Reshaping a minibinder against holo-[acyl-carrier-protein] synthase

The surface covered by this binder, on bacterial holo-[acyl-carrier-protein] synthase, spanned several helices and a neighbouring loop. The helices mixed hydrophobic side chains with lysines and arginines, while the loop carried a leucine and a tyrosine. All structures and binding effects described here were computed, and none was measured.

The target sequence: MPNSFMILGIGIDLIETARVAEKLGRSPGLRAKVFSPAEIAYCERMADPAQHFAGRFAAKEALLKALGFGLNGYLDLCDATVENNELGAPFFNFAGELKNIVAERGVARIHLSITHIQLAASAVVILEG

The starting 82-residue minibinder: MRERLLAINDGADWGDPESRQRAFDQMVRALEAVMPPESKQEMESWFEPADDFGQTWNALIQFIKELDPEAAAELLRRARAR

Computed backbone of the complex, before any changes:
């Protein structure tokens, strides 16, 4: 009997806002390796840019965990752009080879949720196929 | 350095947690032998013990790309084939 859907992967990540700020400050250019130009522009418009950078960083890390084959592959984090729809809900927009990798895994839908408090951000990713 | 990284990759059983941890550690040591001091410090901060292995693998490949993009591309090609 064919299944109409199944969970192919789940990932969650939690990170301190200060730790993300520290990572970005230790390496010139790391921001461009992790975040697309659109993400940088979005986060810099916010009242607390560090909090929003941390949320997006957690989202990309959760995606790595959900894919489950990170031991056999690589994800340019800037190619997994987090965007917001008209209601403010986050979603991924993929670039480059990542589109093909996700499709080859049989992923039909990706669920993303991001939350943050002053000192930390968390994200969860669910891959459904 | 490329030859050593590829040899480590090919000799490891990536399905066995202990084997892949040893391979990871060997690759880190190979990178440390050729890295500038500031790059070593950055790499160490990415590999904090609380991170899961997939996150540290992704960061490792990122650092290899900085030093030798062709080595990273070849490692990824071999990883995807397994």
């Amino acid at each position: 009997m064919p299944n109409s859907f199944m969970i192919l992967g789940i990932g969650i990540d939690l990170i301190e806002t200060a730790r993300v700020a520290e990572k970005l400050g230790r390496s010139p250019g790391l921001r461009a390796k992790v975040f697309s130009p659109a993400e940088i522009a979005y986060c810099e418009r916010m009242a607390d840019p560090a909090q929003h950078f941390a949320g997006r960083f957690a989202a990309k890390e959760a995606l790595l965990k959900a894919l489950g084959f990170g031991l056999n592959g690589y994800l340019d984090l800037c190619d997994a752009t987090v965007e917001n729809n008209e209601l403010g809900a986050p979603f991924f927009n993929f670039a480059g080879e990542l589109k093909n990798i996700v499709a080859e895994r049989g992923v039909a839908r990706i669920h993303l949720s991001i939350t943050h408090i002053q000192l930390a951000a968390s994200a969860v990713v669910i891959l459904e196929g | 350095m490329r030859e050593r990284l590829l040899a480590i990759n090919d000799g490891a059983d990536w399905g066995d947690p202990e084997s892949r941890q040893r391979a990871f550690d060997q690759m880190v040591r190979a990178l440390e032998a050729v890295m500038p001091p500031e790059s070593k410090q950055e790499m160490e901060s990415w590999f904090e013990p609380a991170d899961d292995f997939g996150q540290t693998w992704n960061a490792l490949i990122q650092f290899i790309k900085e030093l030798d993009p062709e080595a990273a591309a070849e490692l990824l090609r071999r990883a995807r084939a397994r």

Each candidate carried one or more binder substitutions and was compared with the parent, the best design up to that point.

The first candidate, W57L, changed a tryptophan in the binder's fourth helix that rested against target L71 and hydrogen-bonded to the backbone of target G73. It ranked worse and could not be placed confidently on the target. Leucine lacks both the broad ring and its hydrogen-bond donor, and either loss may have mattered.

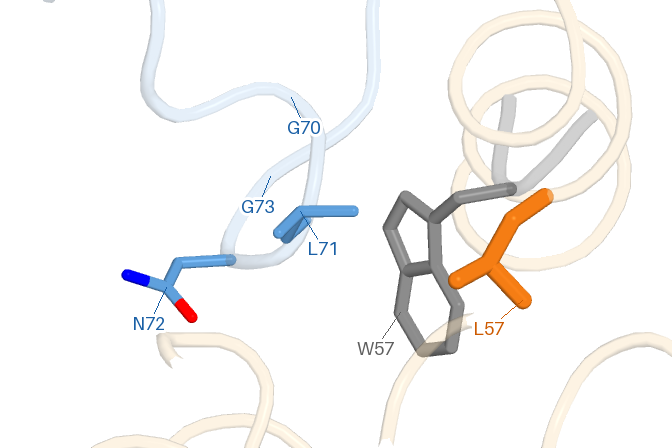
W57L laid onto the parent's pose near target L71 and G73, with the old side chain gray, the new one orange and target residues blue. Throughout, dashed lines are the polar contacts of just the one model drawn; the text goes by what most predictions agree on, which may be fewer bonds.

R82L replaced the binder's terminal arginine, which hydrogen-bonded to the backbone of target L71. The candidate ranked worse, with no reliable pose. A leucine side chain cannot make that bond, which may have helped tether the binder's tail.

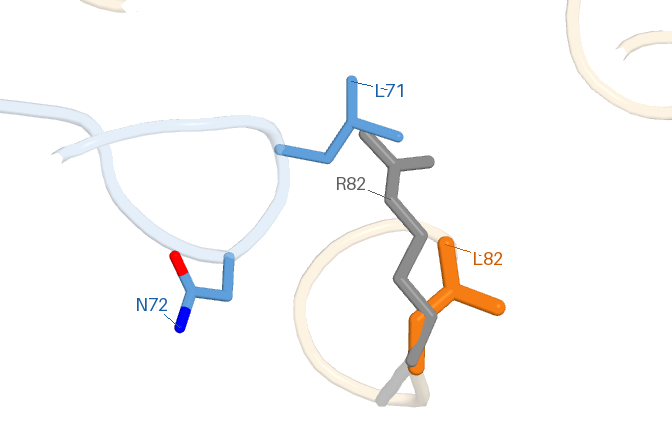
R82L beside target L71 and N72.

In the fourth helix, K65A shortened a lysine that lay against target Y74 and formed a salt bridge with target D76. The ranking was worse and the placement uncertain. Alanine probably offered too little reach for the tyrosine, and it had no charge for the aspartate.

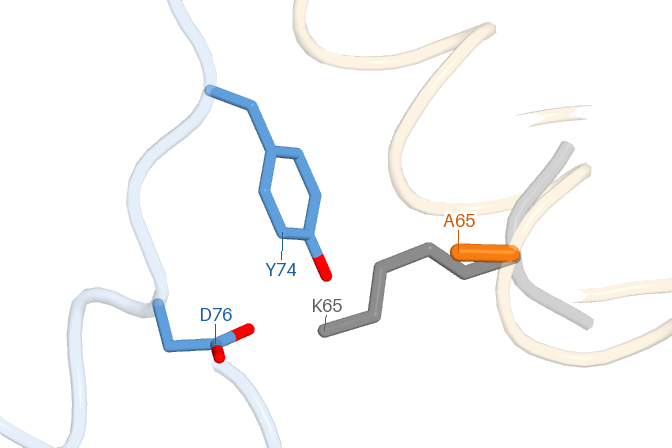
K65A with target Y74 and D76.

D51V altered a binder loop residue with no consistent target contact. It ranked about the same, so the parent stayed. Valine found no steady partner either, which probably explained the indifference.

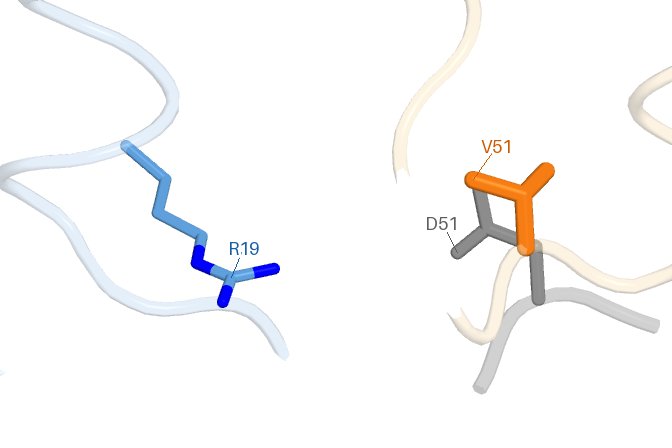
D51V near target R19.

E42D trimmed a third-helix glutamate that touched and hydrogen-bonded to target S27. This candidate ranked better and became the parent. Aspartate kept both interactions, while binder Q62 gained a hydrogen bond to the backbone of target K33 and binder F63 settled against that lysine. Contacts with target K65 and N72 faded. The shorter acid may have let the binder sit more snugly around target K33.

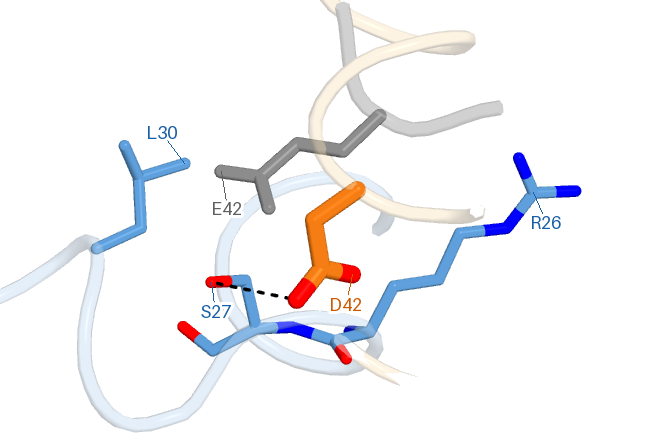
E42D among target R26, S27 and L30.

D42E/W46L restored the glutamate beside target S27 and replaced a third-helix tryptophan nestled against target L30 and V34. The pair ranked worse and gave no dependable pose. Leucine may have covered the hydrophobic patch poorly, but its effect could not be separated from that of undoing E42D.

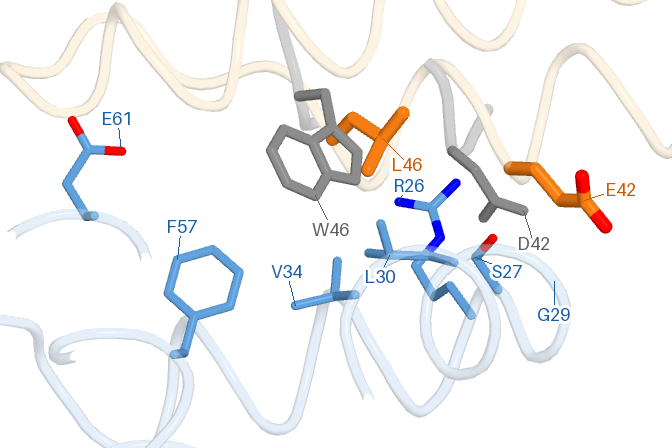
D42E/W46L with target residues including S27, L30, V34 and F57.

K65L returned to the binder lysine that met target Y74 and D76. It ranked far worse, leaving the binding geometry unresolved. Together with K65A, this suggested that hydrocarbon alone could not stand in for a long, flexible, charged side chain.

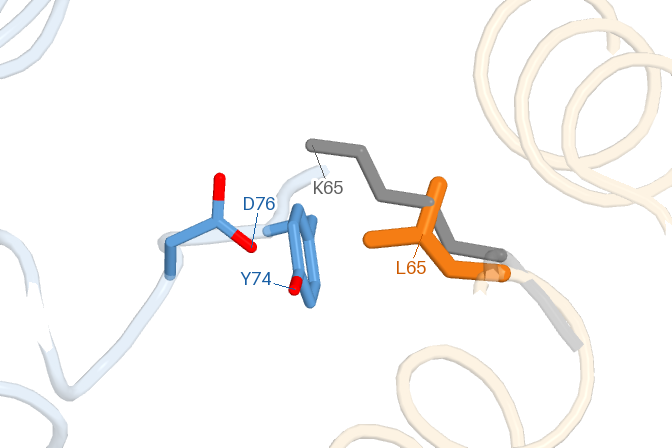
K65L laid onto the parent's pose beside target Y74 and D76.

In the fifth helix, A79L enlarged an alanine that only grazed target L71 and N72. The result ranked far worse. No trustworthy pose emerged to explain it, though there may have been too little room for leucine.

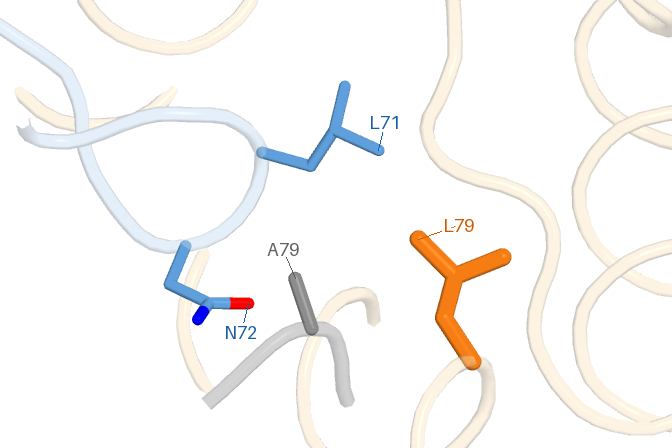
A79L laid onto the parent's pose near target L71 and N72.

E48I put a hydrophobic residue in place of a third-helix glutamate that brushed target R19. The ranking was essentially unchanged, and the substitution was not kept. Isoleucine made only glancing contact with target K23, so one marginal contact seemed to have replaced another.

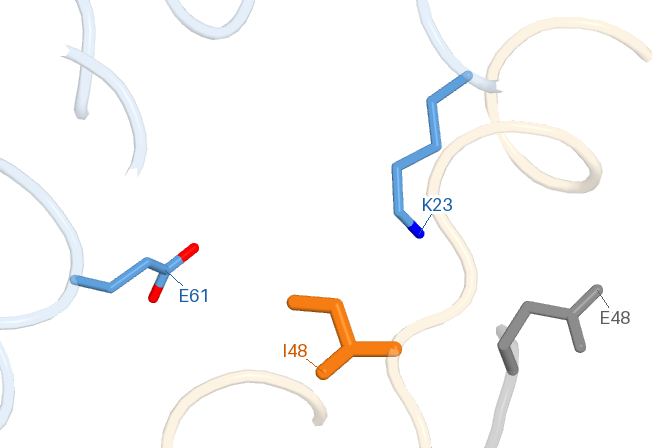
E48I near target K23 and E61, with the parent laid onto the new pose.

Q62F exchanged a fourth-helix glutamine that touched target K33 and Y74 and hydrogen-bonded to the K33 backbone. It ranked better and was carried forward. Phenylalanine gave up the bond but kept both neighbours, and binder D42 and N58 gained packing against target L30 and L75, respectively. The ring probably suited a site formed by a tyrosine and the hydrocarbon stem of a lysine.

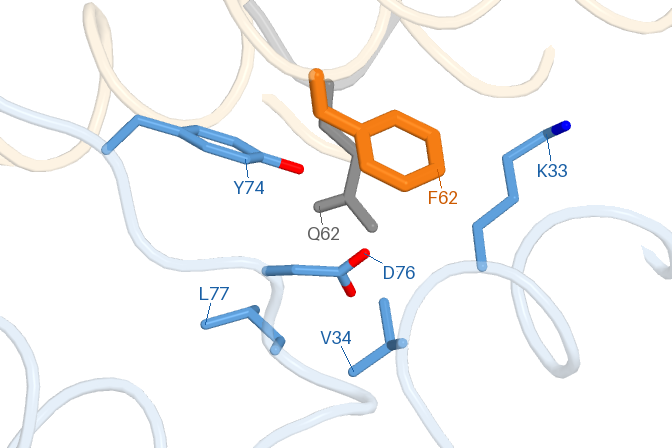
Q62F among target K33, V34, Y74, D76 and L77.

F53R replaced a fourth-helix phenylalanine that leaned on target L71. This one ranked worse. Arginine still reached the leucine, but binder N58 lost its packing against target L75. A charged group was probably a poorer neighbour for the hydrophobic L71 side chain.

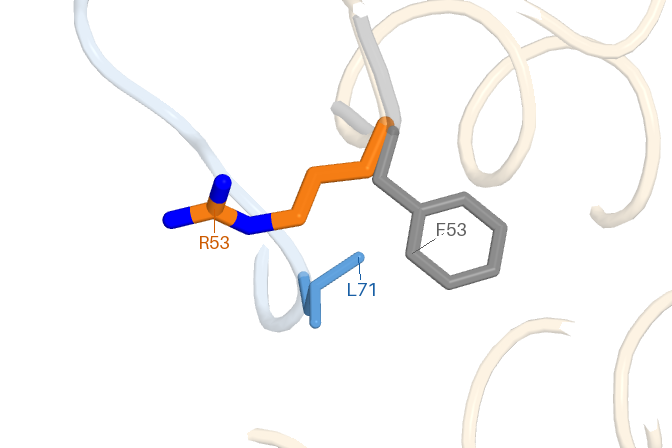
F53R beside target L71.

E48G/N58G removed two binder side chains. In this parent, E48 formed salt bridges with target R19 and K23, while N58, in the fourth helix, touched target L64, Y74 and L75 and hydrogen-bonded to the L75 backbone. The candidate ranked far worse and could not be positioned reliably. Lost contacts and glycine's tendency to loosen helices were both plausible causes, with neither substitution isolated.

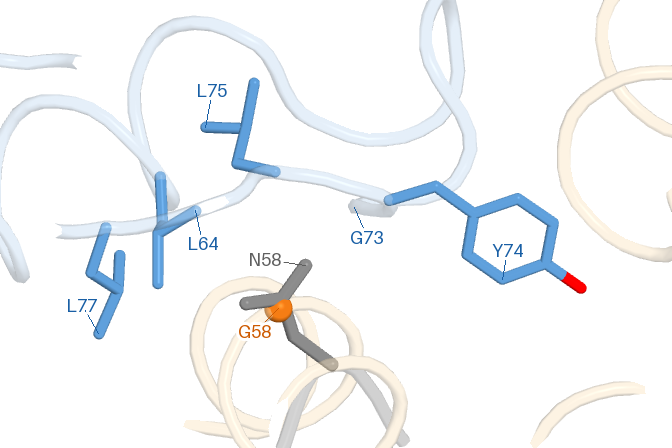
N58G among target L64, G73, Y74, L75 and L77.

E48D shortened that same glutamate, the partner of target R19 and K23. It ranked better, giving a new parent. Aspartate held both salt bridges without the packing. Elsewhere, binder R80 met target N72, and binder W57 lost its bond to target G73. A less flexible acid may have paired the charges at lower cost, although the neutral E48I result in an earlier parent suggested that charge here was not essential.

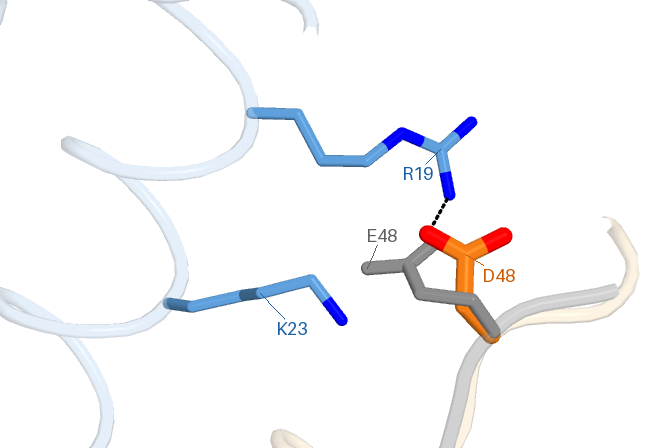
E48D with target R19 and K23.

F62Q put glutamine back in place of the binder ring lying against target K33 and Y74. The ranking was far worse. Glutamine recovered the hydrogen bond to the K33 backbone but lost the packing on that residue, and binder D42 lost its contacts with target L30. As with Q62F, nonpolar coverage appeared to be worth more here than the bond.

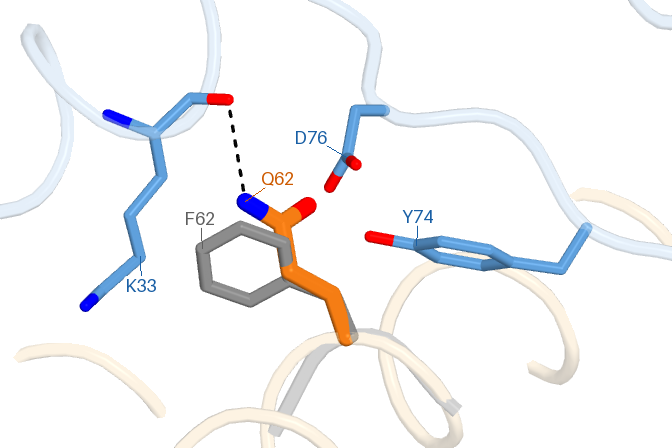
F62Q beside target K33, Y74 and D76.

W57I changed the binder tryptophan that now both covered target L71 and hydrogen-bonded to its backbone. It ranked far worse. Isoleucine still touched the leucine, but the binder shifted, and its Q41 lost hydrogen bonds to target R26 and S27. Taken with W57L, this suggested that the large ring helped set the binder's position.

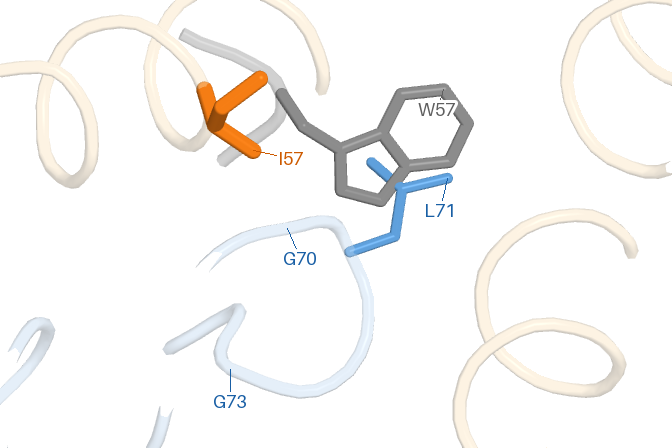
W57I near target G70, L71 and G73.

N58I replaced the binder asparagine that sat against target L64 and Y74 and bonded to the backbone of target L75. The candidate ranked far worse, without a credible pose. Isoleucine is branched and nonpolar, so it may have fitted badly and left that backbone without a partner.

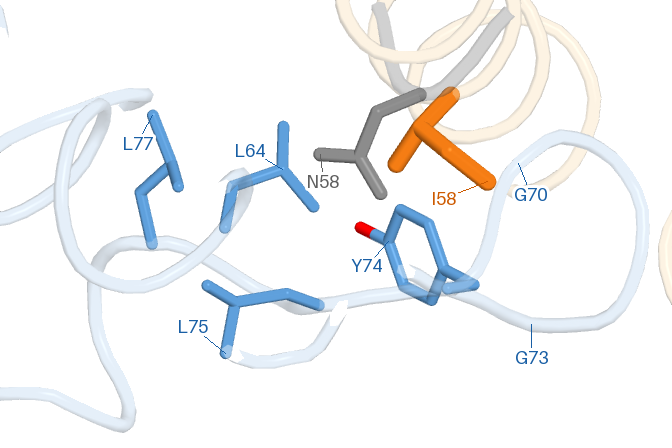
N58I laid onto the parent's pose near target L64, Y74 and L75.

P49L/F53P changed a third-helix proline that scarcely reached target R19, along with the phenylalanine resting on target G70 and L71. The pair ranked better and was kept. Binder L49 nestled among target I15, R19, V20, K23 and F57, while P53 only skimmed target L71. The new hydrophobic packing may have outweighed the lost ring, but neither substitution was tested alone.

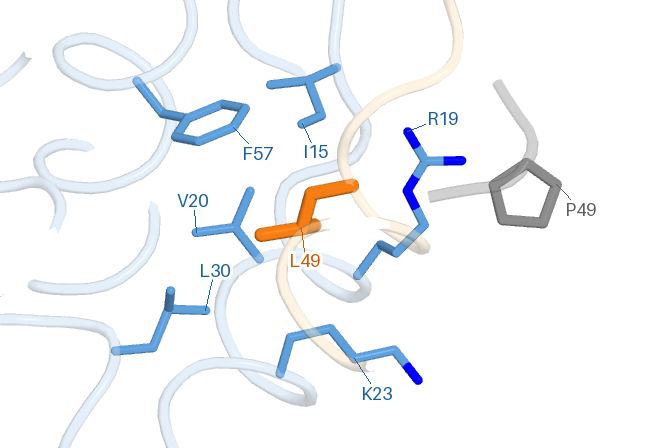
P49L among target I15, R19, V20, K23 and F57, with the parent laid onto the new pose.

That candidate was the best overall. It carried E42D/E48D/P49L/F53P/Q62F, ranked far better than the start and had a confidently predicted interface.

Its sequence: MRERLLAINDGADWGDPESRQRAFDQMVRALEAVMPPESKQDMESWFDLADDPGQTWNALIFFIKELDPEAAAELLRRARAR

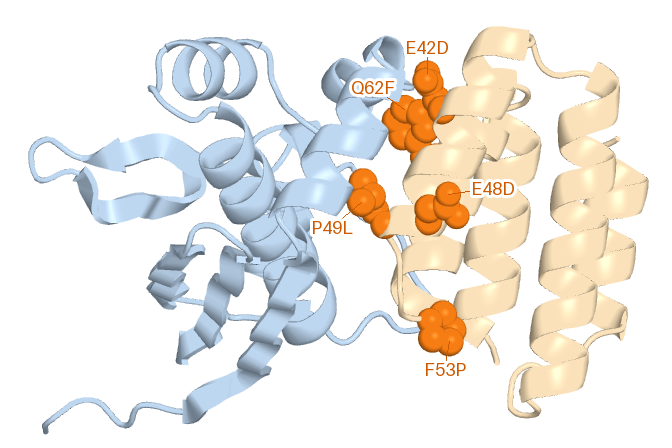
The whole final complex, with the target pale blue, the binder pale orange and side chains that differ from the start as orange spheres.

Along the target's loop from L71 to L75, the predictions favored a binder that combined packing with hydrogen bonds to the backbone. That meant tryptophan at binder position 57, asparagine at 58 and arginine at 82, with a small residue at 79. Around target Y74, they preferred lysine at binder position 65, although its salt bridge was absent from the final model, and phenylalanine at 62, which also covered target K33.

On the target's helices, they favored short acids at binder positions 42 and 48, facing target S27 and K23. The best design also set binder W46 and L49 against hydrophobic patches and accepted proline at 53, though the evidence for those three came from paired substitutions. The changes to avoid, for predicted binding, were aliphatic replacements at binder positions 57, 58, 65 and 82, a bulky residue at 79, arginine at 53 and a return to glutamine at 62.